# Designing an antibody Fv against UniProt Q9YH85

Target, Q9YH85: ASCIVSGYGHYLTFDGFSFDFQSSCALVLCTTIHGACERSDTFPTFTVTVTAKNEDRDTSLACVVKQVEVEVFNYYIVIHRAYKYTVMINNERLYLPLKLGQGKVNIFAFGFHIVVETDFGLKVVYDWKTFLSVTIPRSFQNLTYGLCGRYNGNPDDDLVAAGGTPRFGVTDFVQSWAKRDTFCR

Starting Fv, numbered sequentially along each chain: VH: QVQLVQSGAEVKKPGSSVKVSCKASGGTFSSYFMSWVRQAPGQGLEWIGGIIPIFDTANYNAKFQGRVTITVDKSTTTAYMELSSLRSEDTAVYFCARESGDEYYYGMDVWGQGTTVTVSS VL: DIQMTQSPSSLSASVGDRVTITCKASQSIYSYVAWYQQKPGKAPKFLIYAASSLQSGVPDRFSGSGSGTDFTLTISSLQPEDFATYFCQQSYDSPYTFGQGTKLEIK

Computed backbone of the complex, before any changes:
Amino acid sequence: ASCIVSGYGHYLTFDGFSFDFQSSCALVLCTTIHGACERSDTFPTFTVTVTAKNEDRDTSLACVVKQVEVEVFNYYIVIHRAYKYTVMINNERLYLPLKLGQGKVNIFAFGFHIVVETDFGLKVVYDWKTFLSVTIPRSFQNLTYGLCGRYNGNPDDDLVAAGGTPRFGVTDFVQSWAKRDTFCR
Amino acid sequence: QVQLVQSGAEVKKPGSSVKVSCKASGGTFSSYFMSWVRQAPGQGLEWIGGIIPIFDTANYNAKFQGRVTITVDKSTTTAYMELSSLRSEDTAVYFCARESGDEYYYGMDVWGQGTTVTVSS
Amino acid sequence: DIQMTQSPSSLSASVGDRVTITCKASQSIYSYVAWYQQKPGKAPKFLIYAASSLQSGVPDRFSGSGSGTDFTLTISSLQPEDFATYFCQQSYDSPYTFGQGTKLEIK
Repeated sequence: ASCIVSGYGHYLTFDGFSFDFQSSCALVLCTTIHGACERSDTFPTFTVTVTAKNEDRDTSLACVVKQVEVEVFNYYIVIHRAYKYTVMINNERLYLPLKLGQGKVNIFAFGFHIVVETDFGLKVVYDWKTFLSVTIPRSFQNLTYGLCGRYNGNPDDDLVAAGGTPRFGVTDFVQSWAKRDTFCR
Repeated sequence: QVQLVQSGAEVKKPGSSVKVSCKASGGTFSSYFMSWVRQAPGQGLEWIGGIIPIFDTANYNAKFQGRVTITVDKSTTTAYMELSSLRSEDTAVYFCARESGDEYYYGMDVWGQGTTVTVSS
Repeated sequence: DIQMTQSPSSLSASVGDRVTITCKASQSIYSYVAWYQQKPGKAPKFLIYAASSLQSGVPDRFSGSGSGTDFTLTISSLQPEDFATYFCQQSYDSPYTFGQGTKLEIK
């Protein structure tokens, strides 16, 4: 299944629920880590975080994806639109293509996108502008949280806040998945 | 093994449109980057645009802006390129080509046989 | 758009010769270069990717080198089937662009 972020702050969850929200905060799209003590000895753990920014060059104000972060295995991968075809890996900037851990993580250019793939089937695709896609295999059903929802075939429960409590509105839901403390909007 | 088979030759009048098809067999069609490239008689190669079927996201060479539409039909594993407002300089052989999403190539490793489009008044 | 300037535009050579074809990009494209062979009436054939990696099934008399802006395709010992037109292509940024081609003819 795929979760999509597109222009105008549009989000489509794994279960097909869609919502619009514009935020400059770093937001958790998809994570297998939920709660302080959750352990995942039976499946790989990862977190995908998106940071958006409004472009002010144009009357039809667009929400661009400024930065994508992928935390997986012992790698902290940062993809920033200003540094096309490079990534930060654990605070070191590297040129594509990259093969980490003898193929556990592969990062490469494809069709004017950057692609991050893992050996367990996580795929993150980013066009350096407005389009971001996160794809996970069916084995992660009911194991994911974040703005991409639960991946359980039920779009009605996709709005689960970071504390595990359902939220009543999109604003509260999105803000609950904001990373760090910042007074971002 | 991957094969790309294109529709037959077309003769068109200026101002009309042409739609060329490219049927893929083998491999995982949804993950290809399907490009369209043309070659005028005696000339080099010119990239028109491309699409990744799983994302349904097309990229176009700005030279063709407003005149080209690239689409896919995943159920038939077929890509399409429609070029409108045809001119005599659009006379060319039109190729489809794919870049695999499952390998780390940075090039088009499988090509269709080409479709000749002739635009004459 | 990134311009790819190929030289020479044509080249005459004999079977057994070593030939070199160059391609220059208008900006750094790192190693995002592919090379193709095209015979008359046929689609291009993929030879080299990532500037220097040989596609499966391509004879090892073909090699590629370079990075940044300057790239080279070399055929170490020409065979009769190698007489064709050769194109470089940058795969770094949209739109993909090709060199103008080098026609390799029998002397």

All structures and binding outcomes here are computed predictions, not laboratory measurements.

## The heavy-chain loops

Problem: Step 1 tries heavy-chain S35H in CDR-H1. What happens?

Solution: It ranks as poorly as the start, which remains the baseline. Neither design docks convincingly, so there are no contacts to compare.

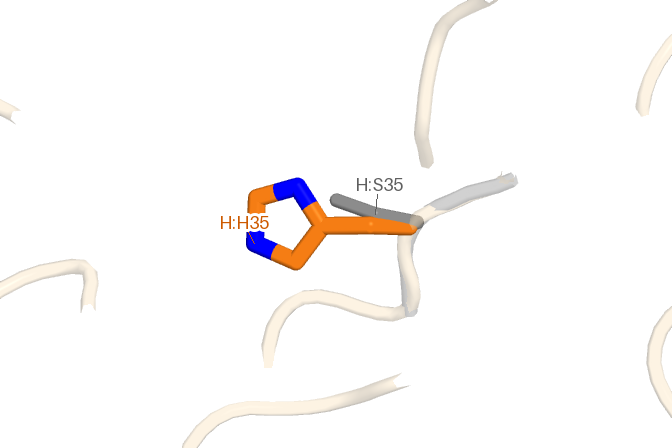
Heavy-chain S35H, with the old binder overlaid on the new pose; close-ups show old side chains gray, new ones orange and target residues (none here) blue. Here and below, any dashes link polar atoms that lie close in one sampled model; the description keeps to bonds found in a majority of the models.

Problem: How does step 2 fare, with heavy-chain N59Y in CDR-H2 plus E103S and Y106W in CDR-H3?

Solution: It ranks far better and becomes the baseline. The Fv now has a defined placement: heavy-chain Y59 lies against target F112, H113 and D127, hydrogen-bonding to the last two. Tyrosine's ring and hydroxyl plausibly suit this partly aromatic, partly polar patch. Heavy-chain W106 meets target A109, while heavy-chain S103 grazes target F108. This step cannot divide the credit.

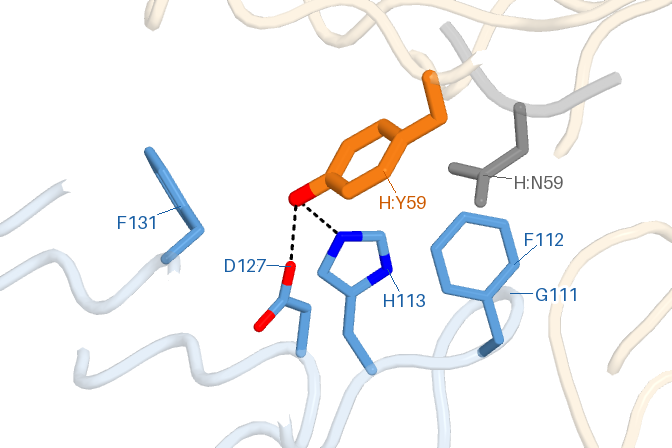
Heavy-chain N59Y with target F112, H113 and D127.

Problem: What do heavy-chain T57Y (CDR-H2) and Y105P (CDR-H3) do in step 3?

Solution: The ranking hardly moves, and neither is kept. Heavy-chain Y57 retains threonine's contact with target F131 and also reaches S6. Heavy-chain position 105 makes no lasting contact either way.

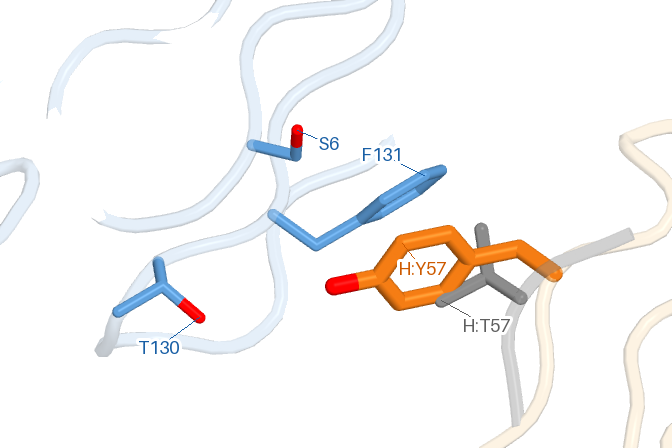
Heavy-chain T57Y with target S6, T130 and F131.

Problem: Step 4 reverses a CDR-H3 charge with heavy-chain D102R. What follows?

Solution: Affinity is expected to fall sharply, so the baseline stays. The Fv no longer docks reliably. The aspartate has no persistent target partner, so its contacts do not explain this.

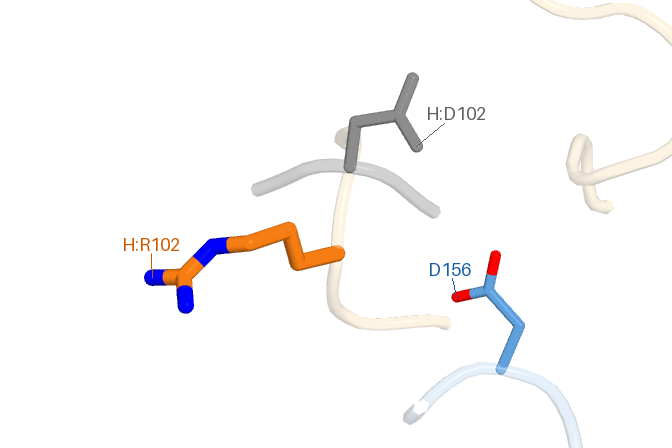
Heavy-chain D102R with target D156, the old binder overlaid on the new pose.

Problem: What if step 5 combines heavy-chain T57Y, D102R and Y105P?

Solution: This probably ranks worse and is set aside. Heavy-chain R102 forms a salt bridge with target E117 but sits near the positive K123, which may offset the attraction. Heavy-chain Y57 and P105 behave as in step 3, and heavy-chain W106 leaves target A109.

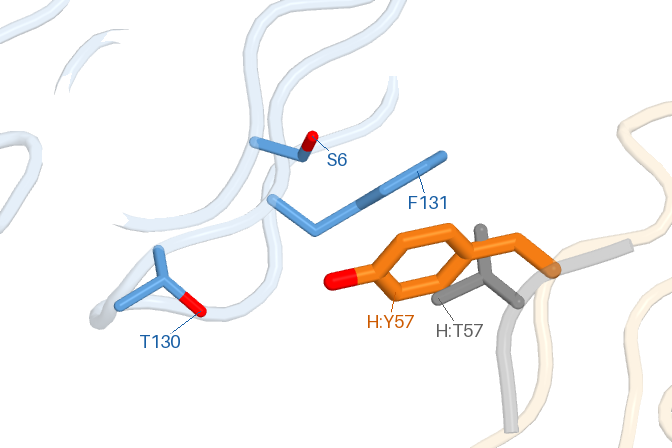
Heavy-chain T57Y with target S6, T130 and F131.

## CDR-H2 and the light-chain loops

Problem: Step 6 joins heavy-chain Y59N and D102R with light-chain S94N in CDR-L3. How does it rank?

Solution: Far worse, leaving the baseline in place. No reliable complex remains to show the contacts of heavy-chain Y59, or that of light-chain S94 with target F112. Heavy-chain D102R alone does the same, so the other substitutions cannot be judged here.

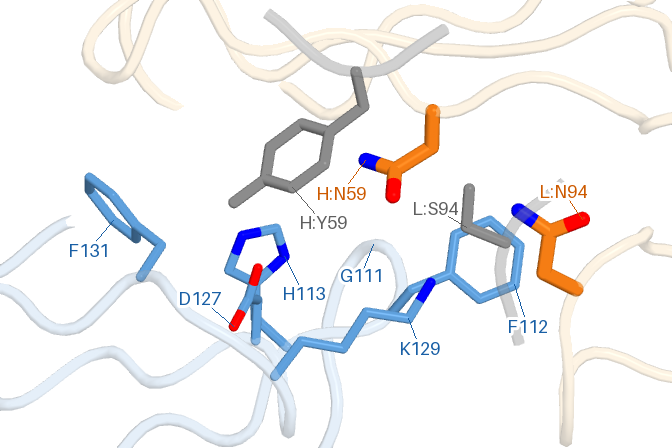
Heavy-chain Y59N and light-chain S94N with target F112, H113 and D127.

Problem: What comes of step 7, with heavy-chain S35N and I54E (CDR-H2) plus light-chain Y30D (CDR-L1)?

Solution: The set is expected to enhance affinity and becomes the baseline. Where heavy-chain I54 only brushes target S2, the glutamate forms a salt bridge with target K123. Heavy-chain N35 stays off the target, and light-chain D30 gives up tyrosine's contact with target Y95. The charge pair is a plausible cause, though it is not tested alone.

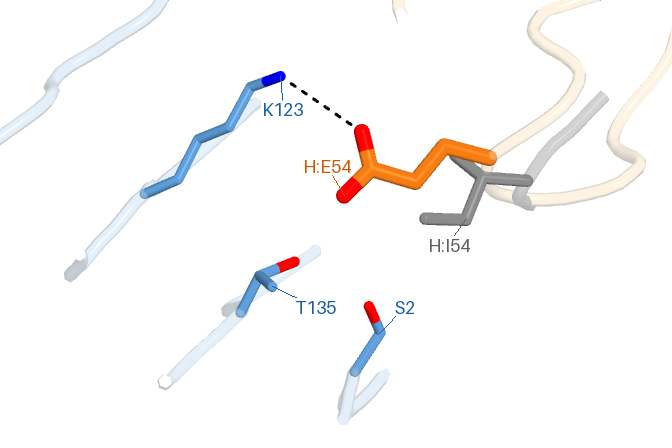
Heavy-chain I54E with target S2, K123 and T135.

Problem: Step 8 makes heavy-chain T57Y, Y59N, D102R and Y105P. What is the net effect?

Solution: It ranks about level and is not adopted. Heavy-chain N59 keeps target F112 but loses H113, which heavy-chain Y57 now touches. Heavy-chain R102 lies along target F108 and F110, pairs with E117 and bonds backbone to backbone with A109, while heavy-chain P105 reaches target Y85. The Fv shifts and the bridge to target K123 breaks, so gains and losses may cancel.

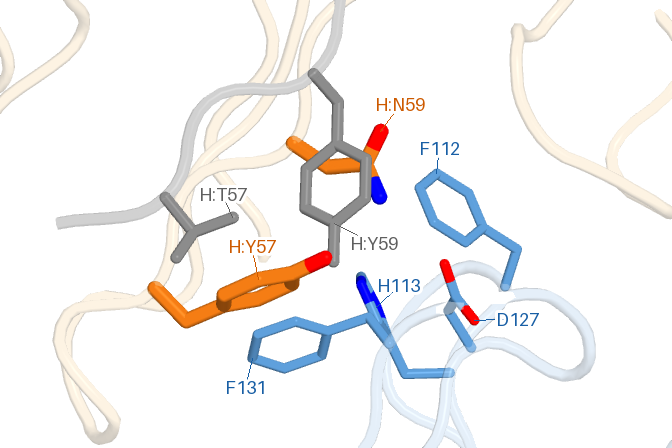
Heavy-chain Y59N and T57Y with target F112, H113 and F131.

Problem: How does light-chain Y96L, in CDR-L3, fare in step 9?

Solution: Predicted affinity is essentially unchanged, and the tyrosine stays. Leucine loses target G111 but still touches F112, suggesting that a smaller hydrophobic side chain suffices.

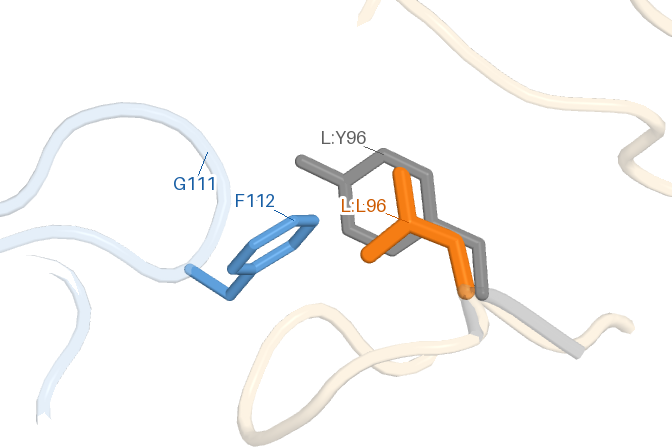
Light-chain Y96L with target G111 and F112.

Problem: Step 10 combines heavy-chain Y59N and Y105P with light-chain S94N. What results?

Solution: The design ranks worse and is dropped. Heavy-chain N59 loses the contact and hydrogen bond with target H113, and the bridge to target K123 disappears; either loss could matter. Light-chain N94 still meets target F112, and heavy-chain P105 has no stable partner.

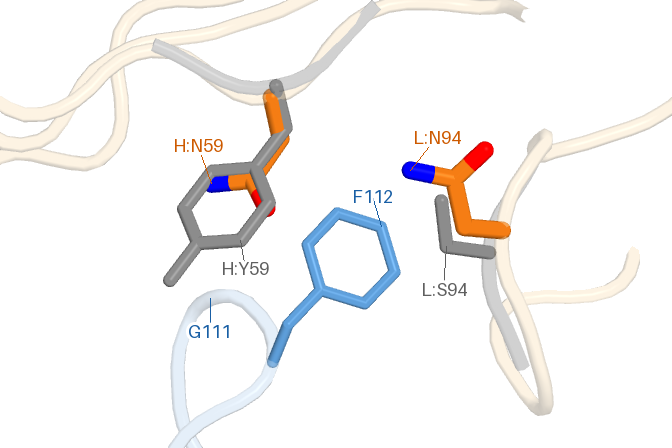
Heavy-chain Y59N and light-chain S94N with target G111 and F112, the old binder overlaid on the new pose.

Problem: What about heavy-chain Y59N with S103T in step 11?

Solution: The pair is expected to reduce affinity, so the baseline holds. Heavy-chain N59 again lets go of target H113, and heavy-chain T103 lacks serine's contact with target F108. Their effects cannot be separated here.

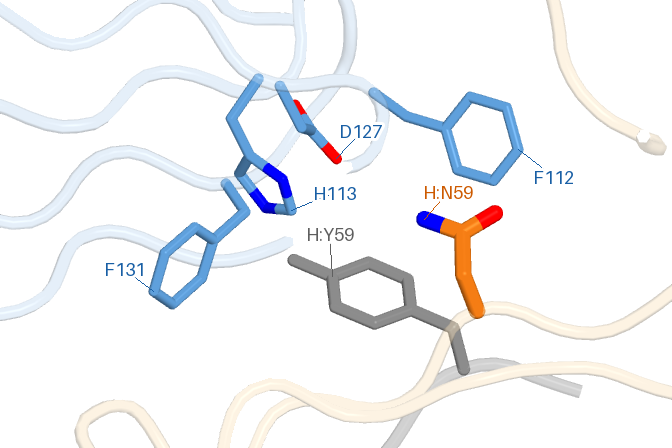
Heavy-chain Y59N with target F112, H113 and D127.

## CDR-H2 and CDR-H3

Problem: Step 12 pairs heavy-chain T57Y with D102R. Where does it land?

Solution: It ranks better, and both substitutions enter the baseline. The contacts explain little: heavy-chain position 57 still rests on target F131, and heavy-chain position 102 still skims target F108, although heavy-chain Y59 regains target D127. The contrast with step 4 suggests that the arginine's effect depends on the surrounding sequence.

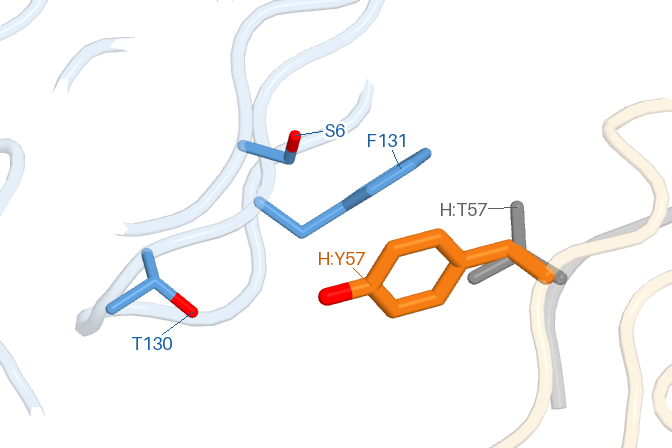
Heavy-chain T57Y with target S6, T130 and F131.

Problem: What do heavy-chain D56G (CDR-H2) and Y105P do alongside light-chain S94N in step 13?

Solution: The ranking is much the same, and none is retained. Neither heavy-chain position engages the target steadily before or after, and light-chain N94 preserves serine's contact with target F112.

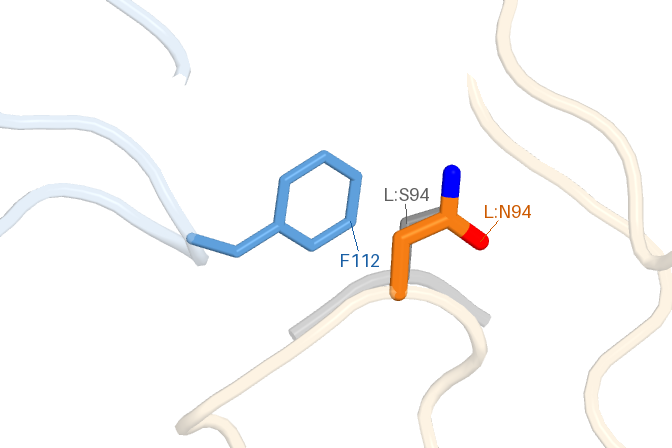
Light-chain S94N with target F112.

Problem: Step 14 isolates heavy-chain Y105P. How does it compare?

Solution: It roughly ties with the baseline, which stays. Neither side chain holds the target, which may explain the tolerance. Elsewhere, heavy-chain E54 trades its bridge to target K123 for a hydrogen bond to S2, so that bridge appears replaceable.

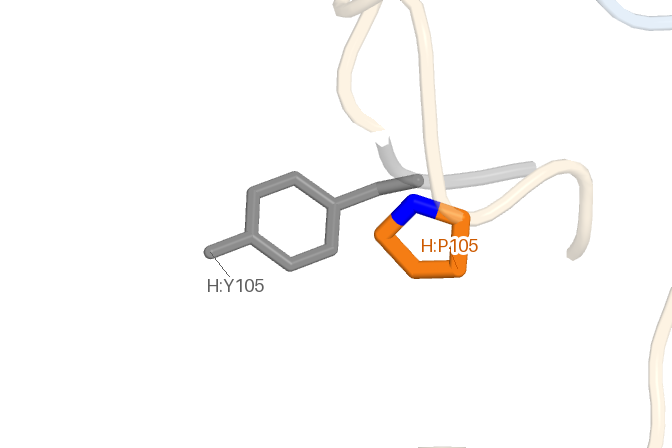
Close-up of heavy-chain Y105P.

Problem: Step 15 isolates heavy-chain Y59N. What happens?

Solution: It ranks worse, so the tyrosine is kept. Asparagine still touches target F112 but loses the contacts and hydrogen bonds with H113 and D127. It is probably too short to span this patch, a deficit that the other substitutions may offset in step 8.

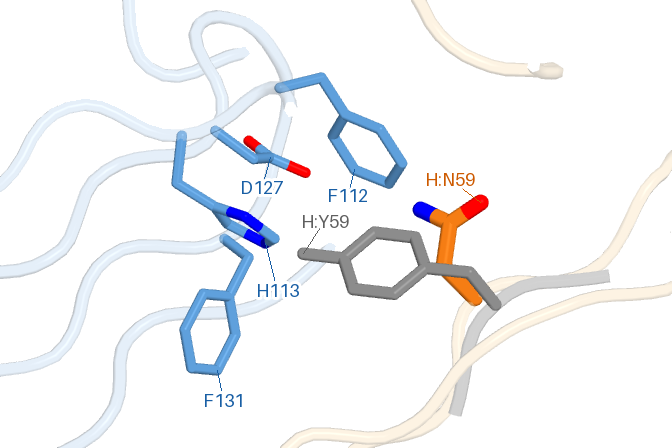
Heavy-chain Y59N with target F112, H113 and D127.

Problem: How does heavy-chain S103V perform in step 16?

Solution: No real change in affinity is predicted, and serine remains. Valine sits more fully against target F108, but that extra contact apparently adds little.

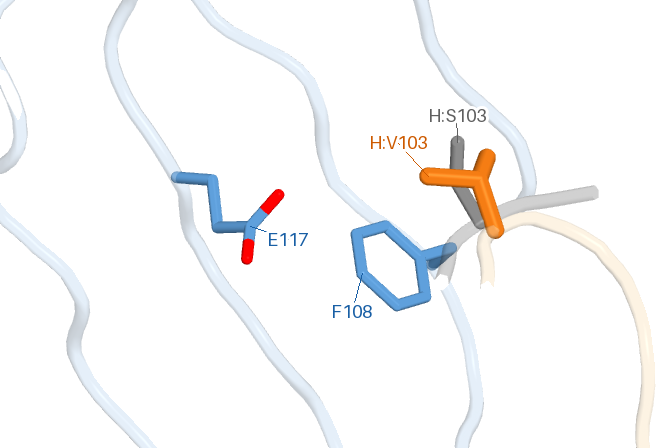
Heavy-chain S103V with target F108 and E117.

Problem: Step 17 introduces heavy-chain G101M in CDR-H3. What is its effect?

Solution: This substitution is expected to enhance affinity and joins the baseline. Glycine only grazes target F108 and F110, whereas methionine nestles against both rings, V115 and K123. Its flexible, nonpolar side chain probably covers a hydrophobic surface that glycine leaves open.

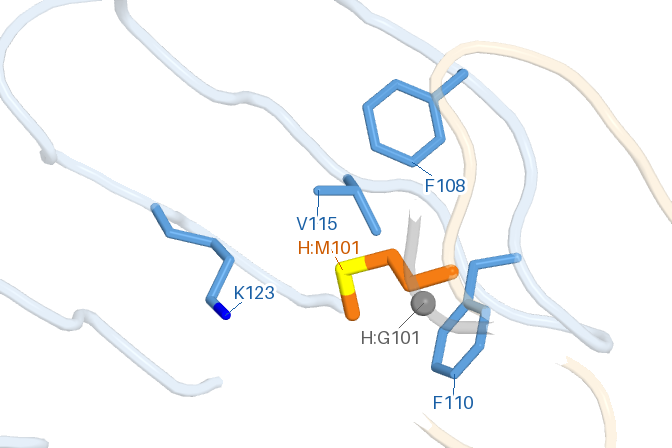
Heavy-chain G101M with target F108, F110, V115 and K123.

## The whole interface

The best design comes from step 17 and ranks far better than the start, with a confidently predicted interface. It carries heavy-chain S35N, I54E, T57Y, N59Y, G101M, D102R, E103S and Y106W, plus light-chain Y30D.

Final Fv: VH: QVQLVQSGAEVKKPGSSVKVSCKASGGTFSSYFMNWVRQAPGQGLEWIGGIIPEFDYAYYNAKFQGRVTITVDKSTTTAYMELSSLRSEDTAVYFCARESMRSYYWGMDVWGQGTTVTVSS VL: DIQMTQSPSSLSASVGDRVTITCKASQSIDSYVAWYQQKPGKAPKFLIYAASSLQSGVPDRFSGSGSGTDFTLTISSLQPEDFATYFCQQSYDSPYTFGQGTKLEIK

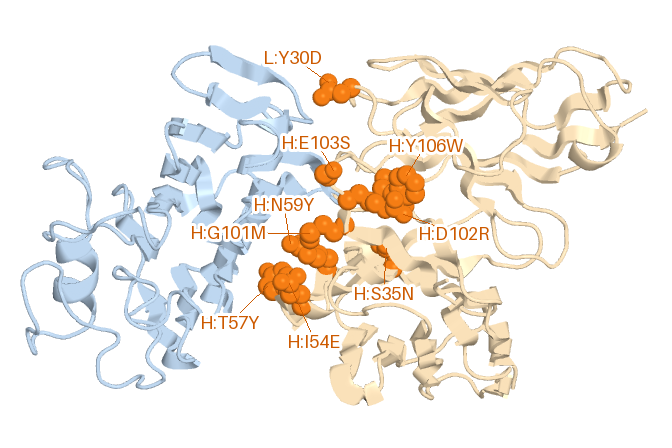
The final complex, with the target pale blue, the binder pale orange and side chains that differ from the start as orange spheres.

The predictions most clearly favor two heavy-chain residues, each supported by a single substitution. Tyrosine at 59 offers a ring and hydrogen bonds to the target patch of F112, H113 and D127. Methionine at 101 offers a long nonpolar side chain to target F108, F110 and V115.

Around them, the modelled interface is largely aromatic. Heavy-chain F33 and W47 and light-chain Y96 surround target F112, heavy-chain F55 and Y57 cover target F131, and light-chain Y32 and Y92 meet target Y85. Acidic side chains complement the lysines: heavy-chain E54 pairs with target K123, and light-chain D93 with target K84. These contributions are less certain, and leucine serves about equally at light-chain 96.

The predictions argue against shortening heavy-chain Y59 to asparagine. They also warn against treating heavy-chain D102R as helpful in itself, since it ranks better only alongside T57Y in a baseline already carrying the substitutions of step 7.